# Side-chain replacements in a nanobody against YgiN

The target was the quinol monooxygenase YgiN from the Rhizobium/Agrobacterium group.

Target sequence: MSRPYKFIITIELRLETRDEILARAPEVQAATRAEPGCLAYDFFTCTNDPDRLVFVESWKDEAAHAFHMEQDHTKRFIAFHEQFHRSLTFETINAEA

Starting nanobody, numbered sequentially along the chain: QVQLQESGGGTVQPGGSLKLSCSAAPESGRRPISMGWFRQAPGQEREFVAGINFLLYKTYYADSVKGRFTISRDNAMNAVYLQMNSVKAEDTAVYYCAASLRYRSKLRADDADYWGQGTQVTVSS

In silico complex, binder last:
């Protein structure tokens, strides 16, 4: 059984853009969760930092994530929120040795 | 912070092959969005050679190296490699690894957040 491809994306935003991004979350989450190979696709906010969004994703394998990145719903969502980033970090979750 | 460590440079005959490596030692598990290679010959500006975008799953090549050079990565995304085949005298340069934390399709020098120290590739008979 192949190991899941898991990662966390943390985005620091301009103030007051969080709600516009979150308003789009239900549609993109529903479409993404219907994709073959999506195991988890979750968005989080920080309780005491309105400028921080965290995306936690888990995919059957890296090929499933590559397929996701080609979908129109993904491209539209990224094109929308990327204009509001101050910074982004990308952290993979280690597979066991 | 991302620390980049290059290796694999050296002297190679025209038509020969060489493989460059660049490892990223991410601080606190952070990863770049893109990594790639630029090169600089004496008296020239630093020019793009090849790049890979880890989130978009796309590779990019300068026209001058297409079909001869291949960029690849390890499965853990800790390293990128540049396989240089059919090398020419014009490929002689210092090759620099670069990394970007920014969402962009193609890695640009202006958007590179981190640079390696450079490794010399010399193509001579």
């Amino acid at each position: 059984m192949s190991r899941p491809y898991k990662f966390i994306i943390t985005i620091e935003l301009r103030l007051e853009t969080r709600d516009e991004i979150l308003a789009r979350a239900p549609e993109v989450q529903a479409a993404t969760r219907a994709e073959p190979g999506c195991l988890a696709y979750d968005f989080f906010t920080c309780t005491n930092d309105p400028d921080r969004l965290v995306f936690v994703e888990s995919w059957k394998d890296e090929a499933a994530h590559a397929f996701h990145m080609e979908q129109d719903h993904t491209k539209r969502f990224i094109a929308f929120h990327e204009q509001f980033h101050r910074s982004l970090t990308f952290e993979t979750i280690n597979a066991e040795a | 912070q991302v620390q980049l460590q290059e290796s694999g440079g050296g002297t190679v005959q025209p038509g020969g092959s060489l493989k460059l490596s660049c490892s990223a030692a991410p601080e606190s598990g952070r990863r770049p969005i893109s990594m790639g290679w630029f090169r600089q010959a004496p008296g020239q500006e630093r020019e793009f050679v090849a790049g890979i975008n880890f989130l978009l799953y796309k590779t990019y090549y300068a026209d001058s190296v297409k079909g001869r050079f291949t960029i690849s990565r390890d499965n853990a995304m800790n390293a990128v490699y540049l396989q240089m085949n059919s090398v020419k005298a014009e490929d002689t340069a210092v090759y620099y690894c670069a990394a970007s934390l920014r969402y962009r399709s193609k890695l640009r020098a202006d958007d590179a957040d981190y640079w390696g120290q450079g490794t010399q590739v010399t193509v001579s008979s």

All structures and binding outcomes here were computed, and none was checked by experiment.

## Round 1: Y57V

The CDR2 replacement Y57V was predicted to weaken binding, so the starting design remained the reference, the best design so far. Tyrosine had lain against the target's helical residues E62, H65, A66 and M69, hydrogen bonding to H65. The shorter valine reached only E62. The nanobody shifted, gaining contacts elsewhere but losing the salt bridge from its R73 to target E62.

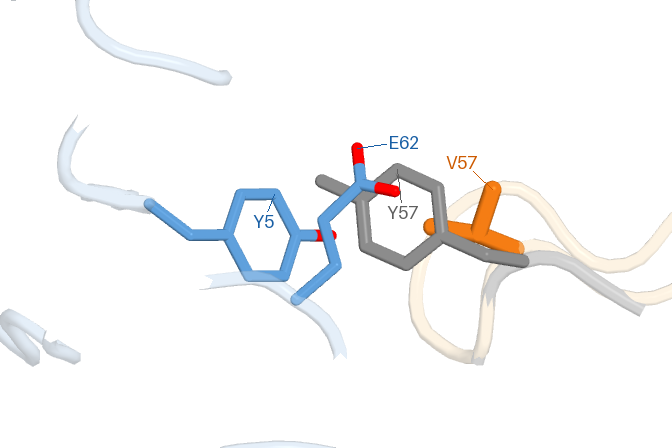
Y57V near target Y5 and E62, with the old binder overlaid on the new pose (old side chain gray, new orange, target blue). In every panel, a dashed line is a polar contact in that particular model; only those that persist from model to model count as bonds in the text.

## Round 2: L55D, Y57L and Y103F

Together, L55D, Y57L and Y103F were strongly disfavored by the calculation. Binder L55 had touched target F90, and Y103 had met target E82, H85 and L88. The variant could not be placed reliably, and no single replacement could be blamed.

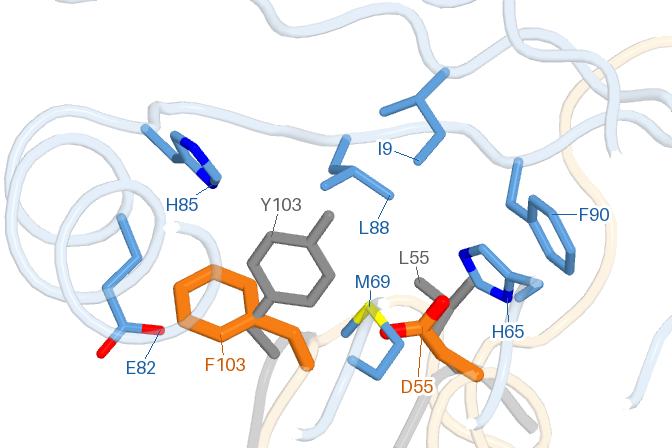
Y103F and L55D overlaid on the earlier pose, near target E82, L88 and F90.

## Round 3: Y57W

Y57W was predicted to weaken binding greatly. No dependable pose emerged to explain why, but an aromatic ring alone was apparently not enough to stand in for tyrosine beside target H65.

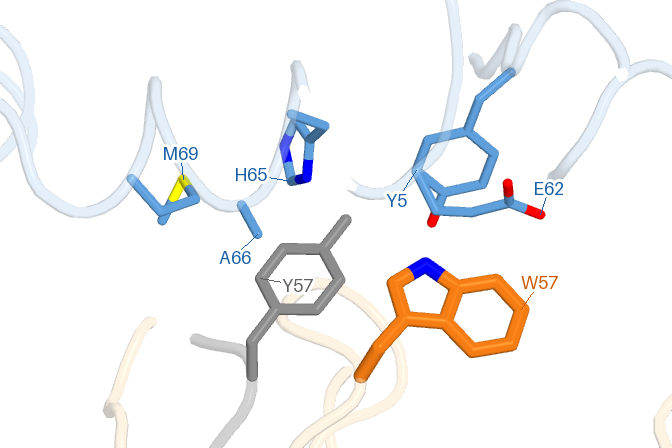
Y57W with target E62, H65, A66 and M69.

## Round 4: Y103F

The calculation favored Y103F alone, and this CDR3 variant became the reference. Phenylalanine kept target E82 and L88 while exchanging H85 for I78. Removing the hydroxyl may have suited the ring to these nonpolar leucine and isoleucine neighbors. Binder L101 also gained contact with target S87.

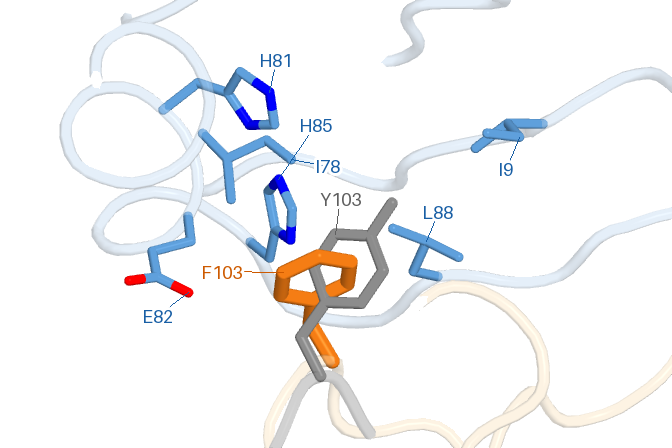
Y103F among target I78, E82, H85 and L88.

## Round 5: L55W

L55W in CDR2 lowered predicted affinity and was dropped. In the reference, leucine rested on target I9, whereas tryptophan also reached M69, I78, L88 and F90. The added contacts did not explain the decline, though the bulky ring may have crowded the site.

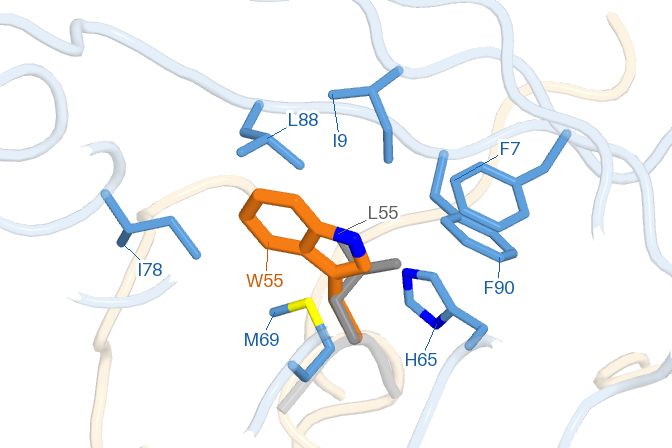
L55W among target I9, M69, I78, L88 and F90.

## Round 6: G29N, S105R and K106R

The combination of G29N, S105R and K106R was predicted to strengthen binding and became the reference. Where glycine had only grazed the target, N29 hydrogen bonded to the backbone of target T92. R105 formed a salt bridge with target E82, where serine had made no lasting contact, and binder K58 paired with target E70. Position 106 stayed unengaged. The new polar contacts plausibly helped, but their contributions were not separated.

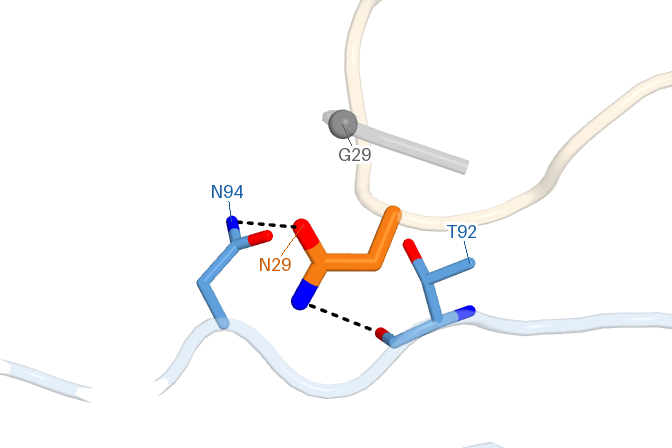
G29N near target T92 and N94, with the old binder overlaid on the new pose.

## Round 7: R30K, P32G and R105Q

Predicted binding fell sharply with R30K, P32G and R105Q. Neutral glutamine gave up the salt bridge to target E82, and lysine only brushed target T89, where arginine had rested. Binder N29 also lost its backbone pairing with target T92. Both the missing charge and a looser CDR1 could have contributed.

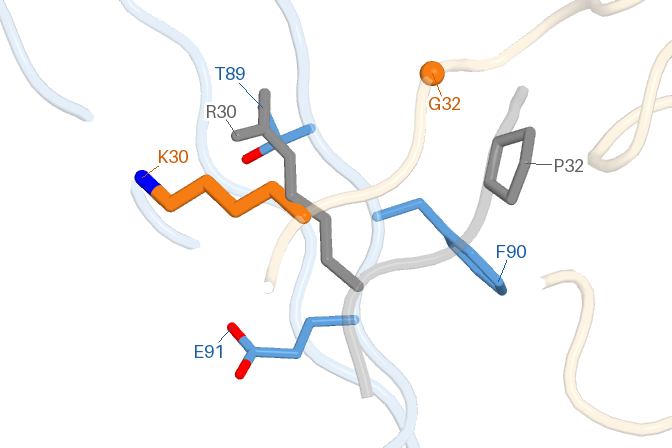
R30K and P32G beside target T89, F90 and E91.

## Round 8: F103R

F103R was heavily disfavored by the calculation. Phenylalanine had sat among target I78, E82, H85 and L88, while the arginine variant had no trustworthy pose. A charged group may fit this partly nonpolar patch poorly, despite the nearby glutamate.

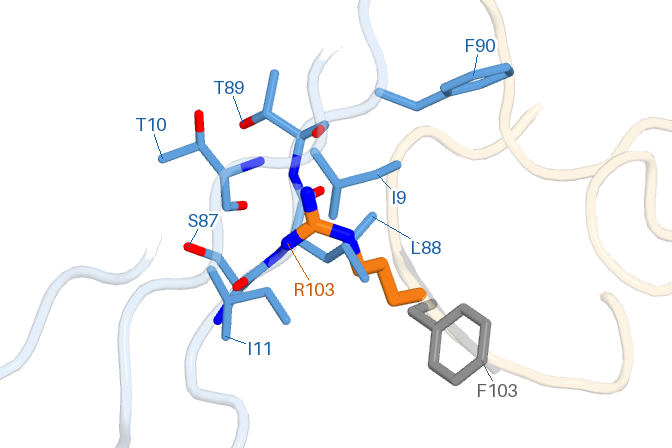
F103R overlaid on the earlier pose, with target I9, S87, L88 and F90.

## Round 9: R31M, P32F and K58N

R31M, P32F and K58N left predicted binding about the same, and the reference stood. Methionine reproduced arginine's contacts with target F90 and T92, including the backbone bond to F90, while position 32 remained peripheral. N58 lost the salt bridge to target E70, suggesting that this pairing was dispensable or its loss was offset.

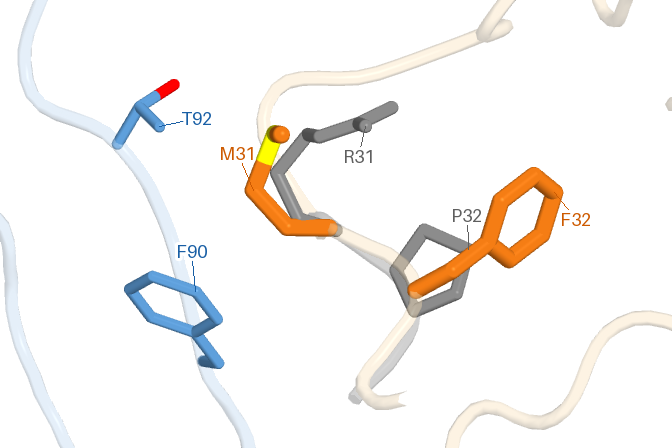
R31M and P32F beside target F90 and T92.

## Round 10: Y57N

With Y57N, binding was predicted to be much weaker, and the pose was uncertain. Asparagine can form hydrogen bonds, but probably lacked the reach and broad surface that tyrosine offered the target helix.

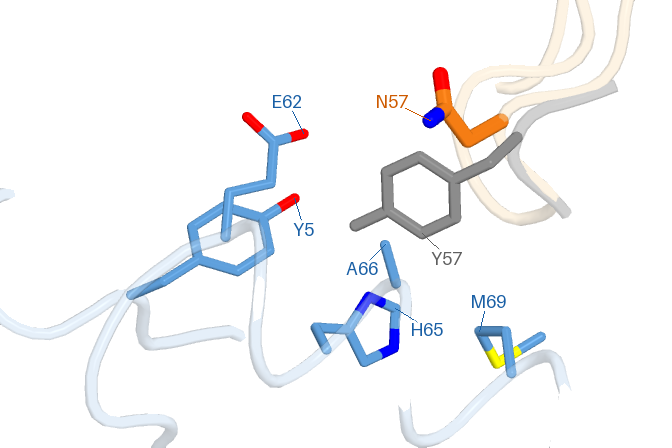
Y57N overlaid on the earlier pose, near target E62, H65, A66 and M69.

## Round 11: R30G

The calculation disfavored R30G. Glycine lost arginine's contact with target T89, and its binder neighbors suffered too: N29 lost its backbone pairing with target T92, and R31 no longer leaned on that residue. Extra flexibility may have unsettled the loop.

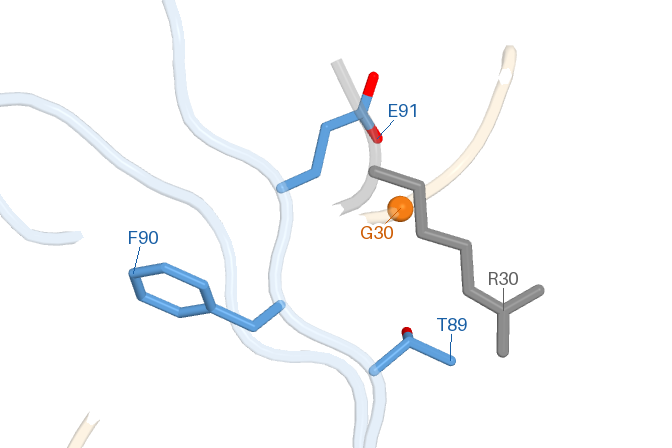
R30G beside target T89, F90 and E91.

## Round 12: Y57I, F103H and R105V

Combining Y57I, F103H and R105V brought a large predicted loss of binding. The tyrosine at target H65, the phenyl ring at L88 and the charge facing E82 were all replaced at once. No reliable pose was found, and the effects could not be untangled.

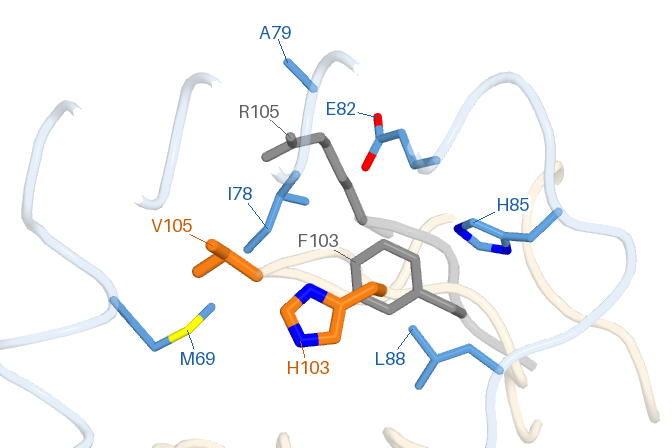
F103H and R105V with target I78, E82, H85 and L88.

## Round 13: R102N

R102N in CDR3 was predicted to strengthen binding and was carried into the reference. Arginine had made no stable contact, but asparagine settled against target S87 and hydrogen bonded to the backbone of L88. Binder F103 gained its own backbone bond to L88 while leaving target I78 and H85. The compact amide probably let the loop fit more closely along the target strand.

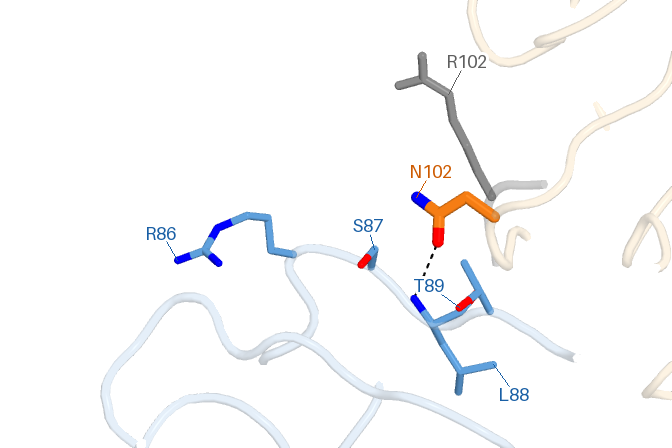
R102N beside target R86, S87, L88 and T89.

## Round 14: I33Y, K58A and N102Q

I33Y, K58A and N102Q were strongly disfavored in the model. Isoleucine had covered target L88, T89 and F90, whereas tyrosine kept only L88. Glutamine, slightly longer than asparagine, lost the bond to that residue's backbone, and alanine could not pair with target E70. Given round 9, the losses along the strand seemed the likelier cause.

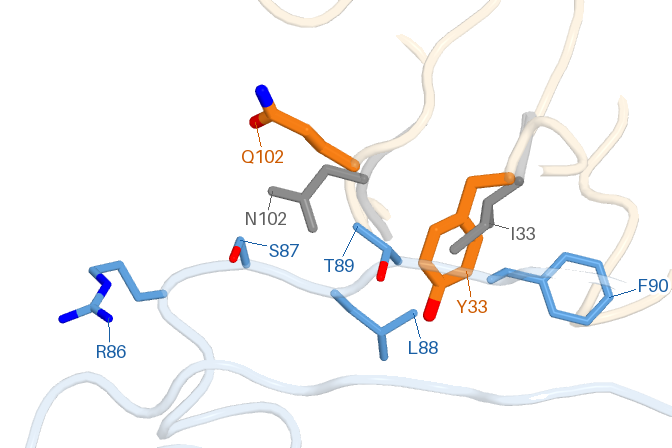
I33Y and N102Q along target S87, L88, T89 and F90.

## Round 15: F103M

F103M greatly weakened predicted binding. Methionine still touched target L88, but lost the backbone bond to it and the contact with E82. Binder N102 also let go of target S87 and L88, suggesting that the rigid ring had helped position its neighbor.

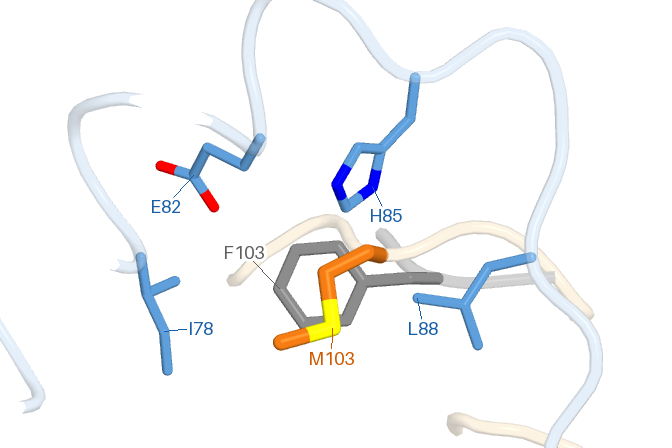
F103M among target I78, E82, H85 and L88.

## Round 16: N29T, R31K and R105K

The replacements N29T, R31K and R105K were predicted to weaken binding severely. T29 kept the backbone pairing with target T92 and added a hydrogen bond to E91, but K31 lost the backbone bond to target F90. K105 retained the salt bridge to target E82 without lying against it as arginine had. Preserving charge was evidently insufficient, although no replacement was isolated.

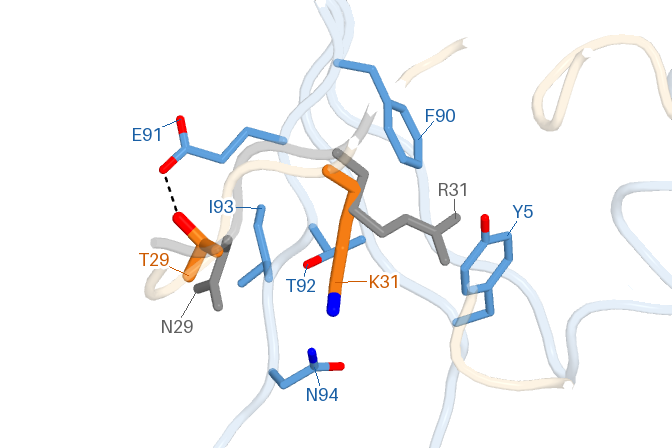
N29T and R31K beside target F90, E91 and T92.

## Round 17: F103W

F103W made little difference to predicted binding and was not adopted. Tryptophan kept the backbone bond to target L88, reached I78 and hydrogen bonded to E82, while binder L55 lost touch with target I9. The site appeared to tolerate a larger aromatic ring.

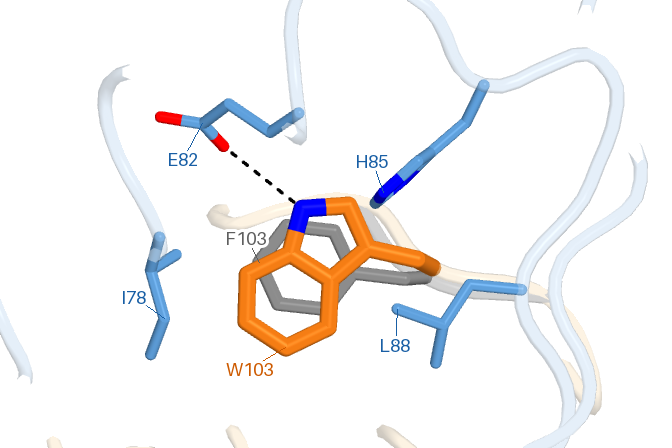
F103W among target I78, E82, H85 and L88.

## The resulting design

The best design was the reference from round 13, carrying G29N, R102N, Y103F, S105R and K106R. It was predicted to bind far better than the start, with a confidently modelled interface.

Final sequence: QVQLQESGGGTVQPGGSLKLSCSAAPESNRRPISMGWFRQAPGQEREFVAGINFLLYKTYYADSVKGRFTISRDNAMNAVYLQMNSVKAEDTAVYYCAASLNFRRRLRADDADYWGQGTQVTVSS

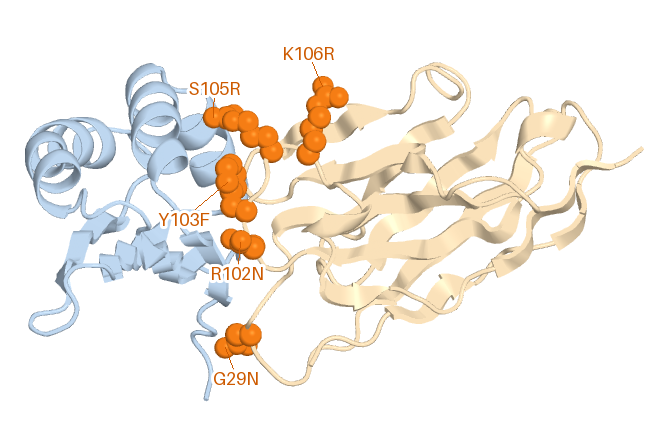
The whole final complex, with the target pale blue, the binder pale orange and the side chains that differ from the start as orange spheres.

## What this target wants from a binder

The predictions favored backbone pairing along the target's strand, with binder positions 29, 31 and 103 meeting T92, F90 and L88 respectively. Asparagine at 102 reinforced this arrangement, and the nonpolar binder residues I33 and L55 lay against target F90. Asparagine at 29 and arginine at 105, the latter facing target E82, were favored as part of a group.

Two aromatic positions stood out. Binder position 57 did best with tyrosine against the target helix around H65, and every variant lacking it was disfavored. Position 103 preferred phenylalanine to tyrosine, accepted tryptophan, and fared much worse with methionine or arginine.

The calculations also argued against tryptophan at 55, glycine at 30, and replacements that broke the backbone pairing, however conservative they looked. The charges at binder positions 31 and 58 appeared more negotiable.